We began with a helical minibinder of 67 residues, resting against the strands and an adjoining loop of an acyl-CoA thioester hydrolase from Chitinophagaceae. Every structure and every effect described here was computed, not measured.

The starting binder: VKLISEAELREFADALRRGNLSPEERERLRERWYRRAWRRYRENPGASLADLFETPREIKRIYERAR

The target: MSPVLTESANILVKFNEADPLGIVWHGHYIRYFEDGREAFGEKYGFRYLDIYKEGYTVPVVNVQCNYKRSLRYGDRVVVETTYVNTAAAKIRFEYKLYNFATGELVADGSSLQVFLDVATSSLQLTIPPFFEKWKAQHGQIIAPNNVKK

Folding the sequences together gives this model.
Amino acid sequence: MSPVLTESANILVKFNEADPLGIVWHGHYIRYFEDGREAFGEKYGFRYLDIYKEGYTVPVVNVQCNYKRSLRYGDRVVVETTYVNTAAAKIRFEYKLYNFATGELVADGSSLQVFLDVATSSLQLTIPPFFEKWKAQHGQIIAPNNVKK
Amino acid sequence: VKLISEAELREFADALRRGNLSPEERERLRERWYRRAWRRYRENPGASLADLFETPREIKRIYERAR
Repeated sequence: MSPVLTESANILVKFNEADPLGIVWHGHYIRYFEDGREAFGEKYGFRYLDIYKEGYTVPVVNVQCNYKRSLRYGDRVVVETTYVNTAAAKIRFEYKLYNFATGELVADGSSLQVFLDVATSSLQLTIPPFFEKWKAQHGQIIAPNNVKK
Repeated sequence: VKLISEAELREFADALRRGNLSPEERERLRERWYRRAWRRYRENPGASLADLFETPREIKRIYERAR
């Protein structure tokens, strides 16, 4: 019964993101994912800076993108970013990218981030306490079974 | 949920028809209405993405018809 955590951002495709035919180079779709994570973080108090203040960096270690339709210079992209809860010390997001003017799905994908300690760069193997708290605040921890007989 | 009223869409169409707008001016007008739709979507917690996309589709159709 966890609530769905999602946020949308509206991004204008810039001239320097398209090739001479006006078509967006596929690599920029990954940057649109990042823009979506920033908007998500603003909504839910989970920006890179918020996490950095807790003592961690959160590098992306995997990204997948399924390209369905091209984007062109001057298009606007709506990036819908959805958090996917996991029991691991990782942050999973899923993305849907839509053309603003048509509503058509142009891409979908996912990303995975891990936690590194800012001071030591060591990989965190257990969920940081602040992340446990953040999950609880947003209904993302599987509630302990409270049926104690 | 309707983000741009029928009257407002008529206002947009009328501005395109009556103006001696350069191509750049036409694009700026369309962009102004796109941004208005997005802002109202953001300001309305009850609006869905499906609600959002109805309005940009209509703006686009009006824009292209008025060429």

From the binder's second helix, Trp38 lay across the target's Ser8, Ala9, Asn10, Val78 and Phe100, flanked by charged residues facing the target's Glu7 and Arg76. From the third helix, Phe53 covered the target's Val78, Tyr98, Phe100 and Gly103, and the following turns ran along the loop.

Our first design was Tyr34Met, replacing a second-helix ring that leaned on the target's Phe100. It ranked lower than the start, which remained the current lead. The variant could not be placed reliably, so lost aromatic packing was only a possible explanation.

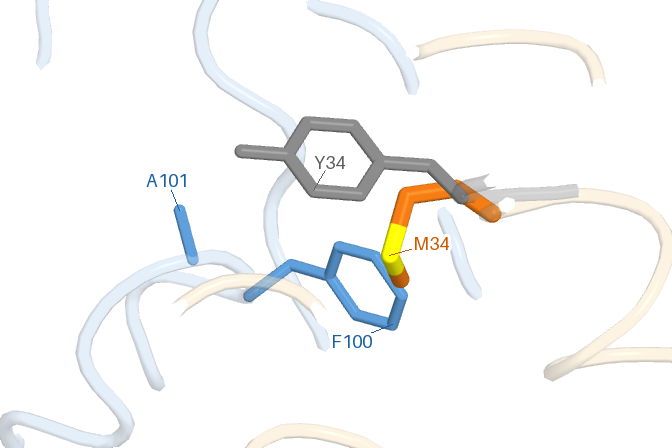
Tyr34Met, overlaid on the earlier pose, with the old side chain gray, the new one orange and the target's Phe100 and Ala101 blue. Here and below, any dashes link polar atoms that lie close in one sampled model; the description keeps to bonds found in a majority of the models.

Next came Lys60Gln, in the third helix, where lysine lay against the target's Ala101 and Thr102. Predicted binding was reduced, and the pose was too uncertain to tell us why.

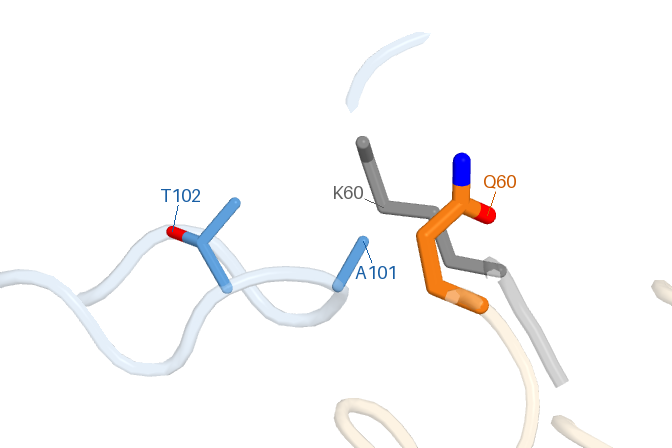
Lys60Gln beside the target's Ala101 and Thr102.

Asn20Gly + Tyr34Met + Pro56Gly changed a loop residue with no steady contact, the tyrosine on the target's Phe100, and a third-helix proline on the target's Phe100 and Ala101. Predicted binding was essentially unchanged, and the start was retained. Met34 reached both of those target residues, while Gly56 only grazed them. One or both glycines apparently offset the cost of methionine.

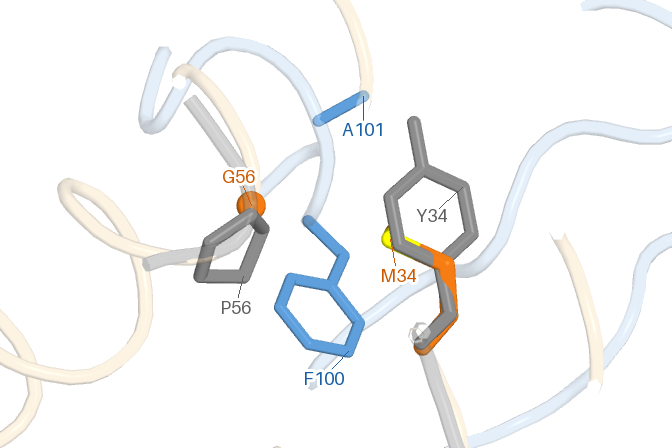
Tyr34Met + Pro56Gly with the target's Phe100 and Ala101.

Then we had Arg35Glu + Arg42Lys + Ala50Arg. Arg35 had sat near the target's Arg76, positive against positive, Arg42 had paired with the target's Glu7, and Ala50 had no steady partner. This design ranked higher and became the current lead. Glu35 formed a salt bridge with the target's Arg76, while Lys42 kept the bridge to Glu7 and added a hydrogen bond to the target's Ser8 backbone. Arg50 stayed unengaged. Turning repulsion into attraction was a plausible contribution, though no replacement was tested alone.

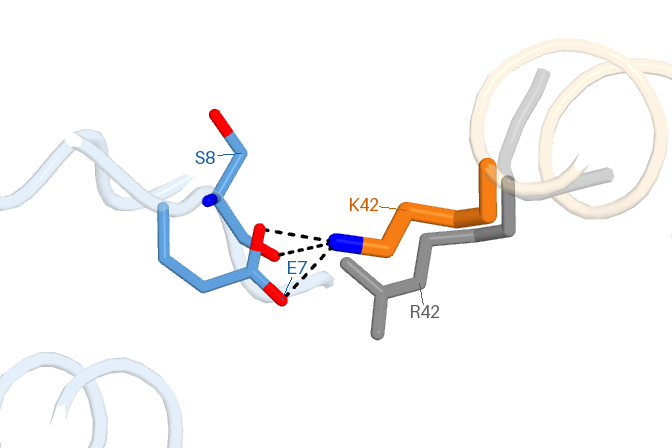
Arg42Lys near the target's Glu7 and Ser8.

On that background, Glu31Ile + Glu35Pro replaced both glutamates that bridged to the target's Arg76. The design was predicted to bind far worse. No dependable pose emerged, but both negative charges were gone, and proline, lacking a backbone amide hydrogen, may have disturbed the helix.

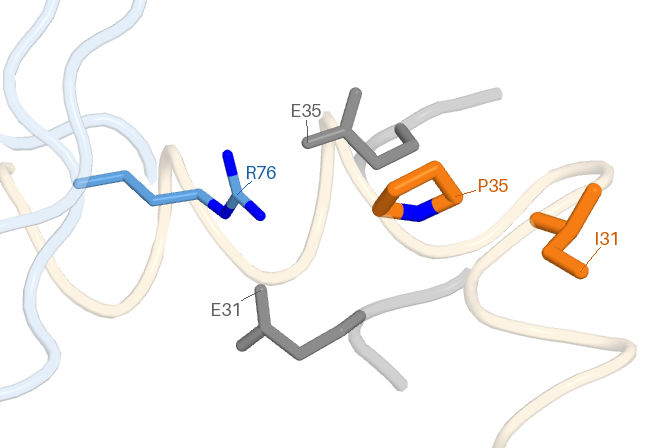
Glu31Ile + Glu35Pro, overlaid on the earlier pose, with the target's Arg76.

Glu31Gln + Lys60Val altered one of those bridges and the lysine on the target's Ala101 and Thr102. It ranked far lower. Gln31 still hydrogen-bonded to the target's Arg76, but Val60 scarcely reached Ala101. The binder's Trp38 and Arg57 also lost their packing on the target's Phe100 and Thr102, respectively, suggesting a looser fit along the loop.

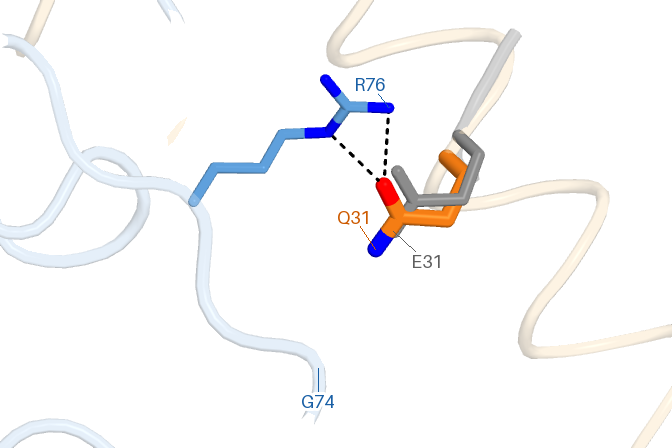
Glu31Gln with the target's Gly74 and Arg76.

Tyr34Leu + Leu52Pro + Pro56Val changed three residues around the target's Phe100. In the current lead, Tyr34 also touched the target's Arg76, and Pro56 its Ala101. Predicted binding was greatly reduced. Val56 kept its contacts and Leu49 gained the target's Val78, but Leu34 and Pro52 merely brushed Phe100. Both bridges to the target's Arg76 disappeared, as did Arg57's hydrogen bond to the target's Thr102. The new proline may have distorted the third helix.

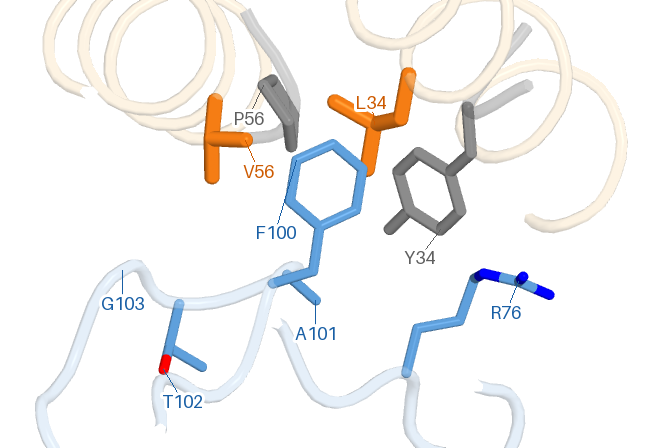
Tyr34Leu + Pro56Val among the target's Arg76, Phe100, Ala101, Thr102 and Gly103.

Tyr34Ile replaced only the ring lying on the target's Arg76 and Phe100. This was computed to be strongly unfavorable. Isoleucine retained just Phe100, while Arg57 stopped packing on the target's Thr102 and Lys60 on its Ala101. A short side chain branching next to the backbone perhaps changed how the binder sat.

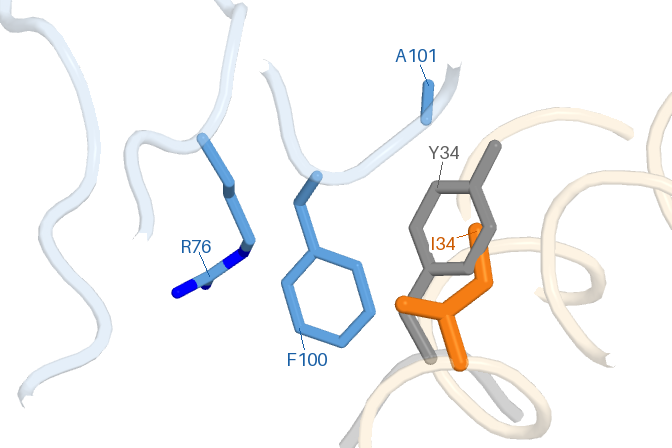
Tyr34Ile with the target's Arg76, Phe100 and Ala101.

What about Arg57Ile? That arginine both packed against the target's Thr102 and hydrogen-bonded to its backbone. The design ranked far lower. Isoleucine kept the packing without the bond, and Pro56 lost the target's Ala101. Arginine's combination of reach and a polar tip seemed to suit this loop.

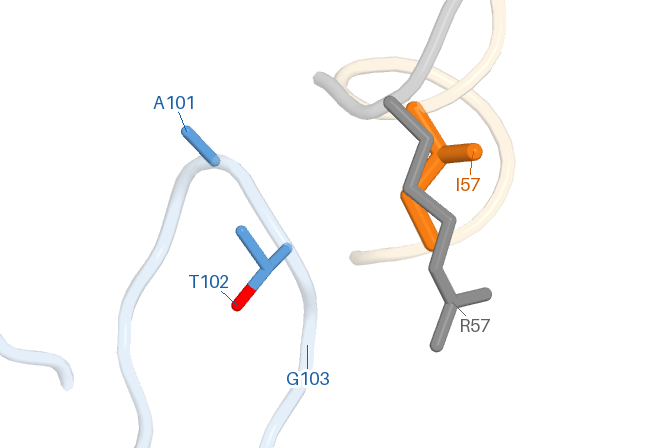
Arg57Ile beside the target's Ala101, Thr102 and Gly103.

Arg57Gln put a neutral, polar side chain at the same contact with the target's Thr102. It was predicted to bind much worse. We had no trustworthy pose to inspect, but polarity alone appeared insufficient.

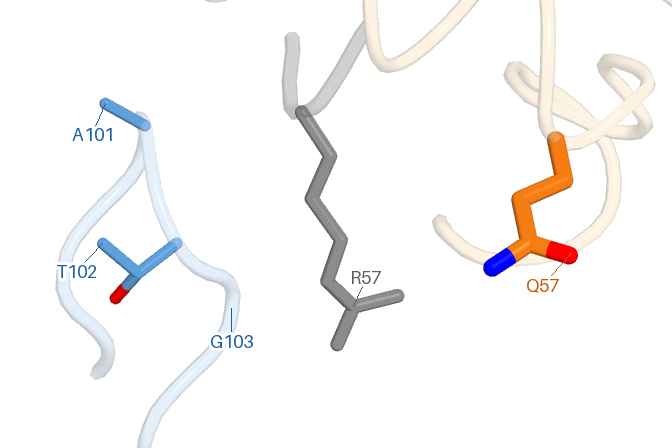
Arg57Gln, overlaid on the earlier pose, with the target's Ala101, Thr102 and Gly103.

Tyr34Leu + Pro56Val revisited the tyrosine on the target's Arg76 and Phe100 and the proline on its Phe100 and Ala101. Predicted binding was about unchanged, and the current lead stayed. Both new residues packed against Phe100, and Val56 kept Ala101. The bridges to the target's Arg76 and the bond to its Thr102 were lost, but the binder's Tyr41 gained packing and a hydrogen bond with the target's Ser8, perhaps compensating. The earlier triple differed only by Leu52Pro, which tied its large drop to that proline.

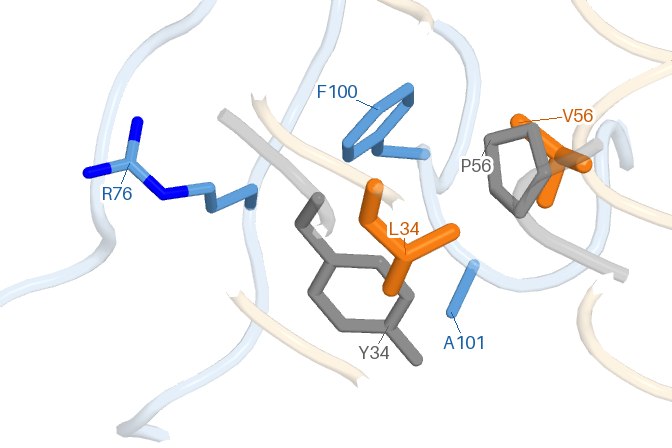
Tyr34Leu + Pro56Val with the target's Arg76, Phe100 and Ala101.

Glu31Arg + Lys42Arg + Arg57His changed the partners of the target's Arg76, its Glu7 and Ser8, and its Thr102, respectively. The combination ranked far lower and gave no reliable placement. Like charges near the target's Arg76 and a shorter reach at binder position 57 were both reasonable suspects.

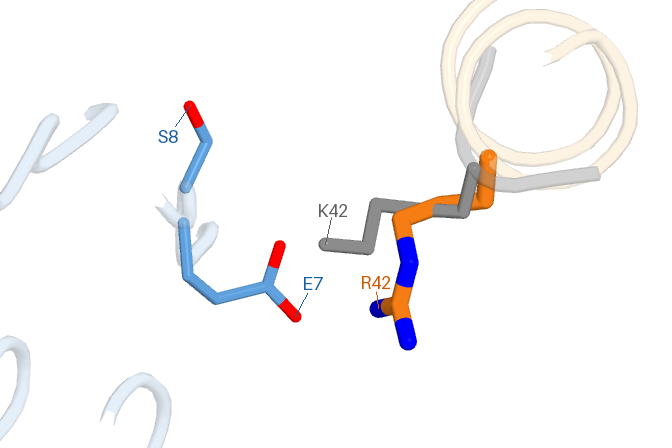
Lys42Arg near the target's Glu7 and Ser8.

Lys60Gln then came up in the current lead, where lysine still rested on the target's Ala101 and Thr102. It was computed to be unfavorable. Glutamine hardly touched Ala101, and Glu35 lost its bridge to the target's Arg76. Lysine's longer hydrocarbon stem probably covered the loop better.

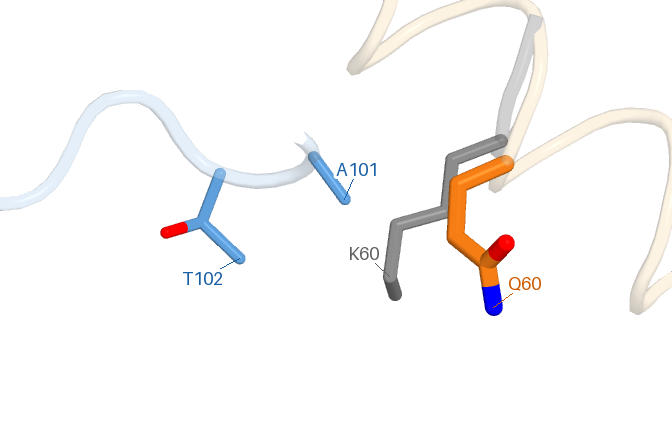
Lys60Gln with the target's Ala101 and Thr102.

Tyr34Trp + Arg57Gln + Lys60Glu replaced the ring on the target's Arg76 and Phe100 and both basic residues along its Ala101 and Thr102. Predicted binding was sharply reduced. Trp34 packed against the target's Phe100 and Ala101, and Gln57 kept the backbone bond, but Glu60 had no steady contact and Pro56 lost Ala101. That bond apparently could not make up for thinner packing on the loop.

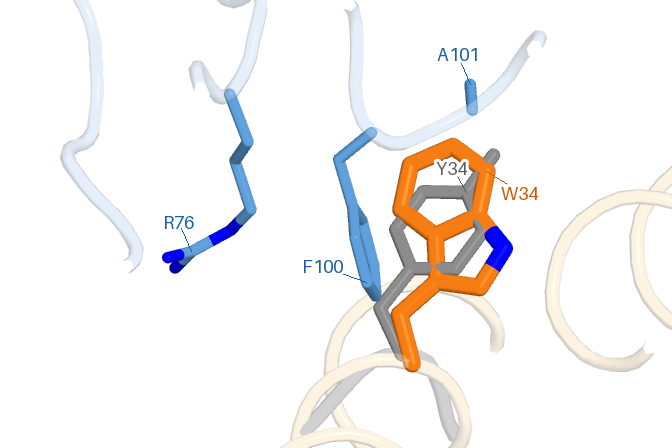
Tyr34Trp with the target's Arg76, Phe100 and Ala101.

Tyr34Met + Arg57Met + Lys60Ser changed the same three partners of the target's Arg76 and loop. It ranked much lower. Met34 held the target's Phe100, but Met57 and Ser60 made no lasting contact, and Glu35 lost its salt bridge. Releasing the target's Thr102 likely contributed.

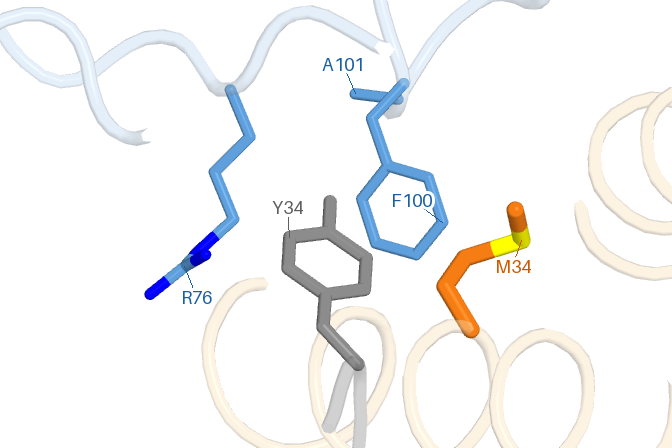
Tyr34Met beside the target's Arg76, Phe100 and Ala101.

Gly46Arg + Pro56Gly involved a binder loop residue without a steady partner and the proline on the target's Phe100 and Ala101. Predicted binding improved, making this the current lead. Arg46 found no partner either, and Gly56 only skimmed the loop. Elsewhere, Glu35 gained packing on the target's Arg76 and Leu52 on its Val78, while Leu49 lost the target's Tyr98. Removing proline may have let the helix settle, although the two replacements were not separated.

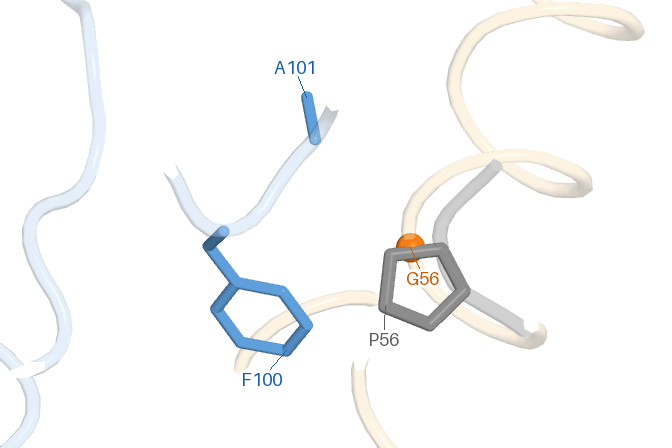
Pro56Gly with the target's Phe100 and Ala101.

Tyr41Phe removed the hydroxyl from a second-helix ring that just brushed the target's Ser8. The design was predicted to bind better and was kept. Phenylalanine touched Ser8 just as lightly, so the contacts did not explain the gain.

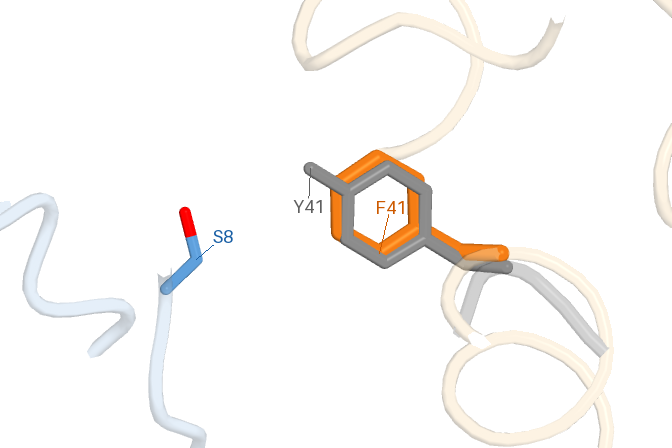
Tyr41Phe beside the target's Ser8.

The best design overall therefore carried Arg35Glu + Tyr41Phe + Arg42Lys + Gly46Arg + Ala50Arg + Pro56Gly. It ranked far higher than the start, with a confidently predicted interface.

Its sequence: VKLISEAELREFADALRRGNLSPEERERLRERWYERAWRRFKENPRASLRDLFETGREIKRIYERAR

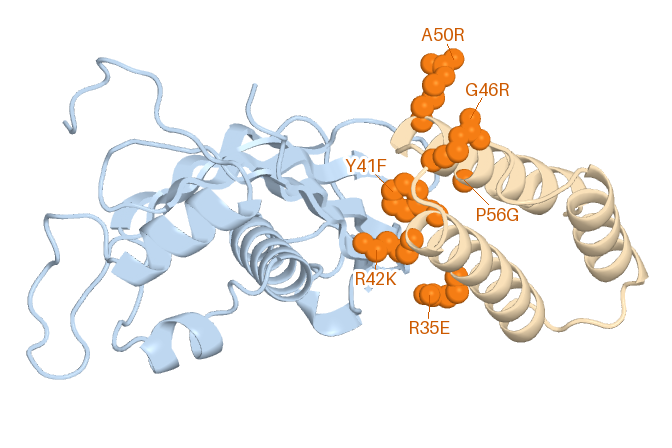
The final complex, with the target pale blue, the binder pale orange and side chains that differ from the start as orange spheres.

So what did this target want? The predictions favored a hydrophobic center, with the binder's Trp38, Leu52 and Phe53 over the target's Val78 and Phe100, although Trp38 and Phe53 were never varied. Around it they favored complementary charges: Glu31 and Glu35 facing the target's Arg76, and Lys42 facing its Glu7. Along the target's Ala101 and Thr102 they favored long, basic Arg57 and Lys60, and every design that replaced either ranked lower.

Tyrosine was the safest choice at binder position 34, where methionine and leucine broke even only in combinations that also replaced Pro56. Phenylalanine was preferred at 41, and glycine was accommodated at 56. The predictions argued against new prolines in the contacting helices, positive charge opposite the target's Arg76, and shorter side chains at binder positions 57 and 60.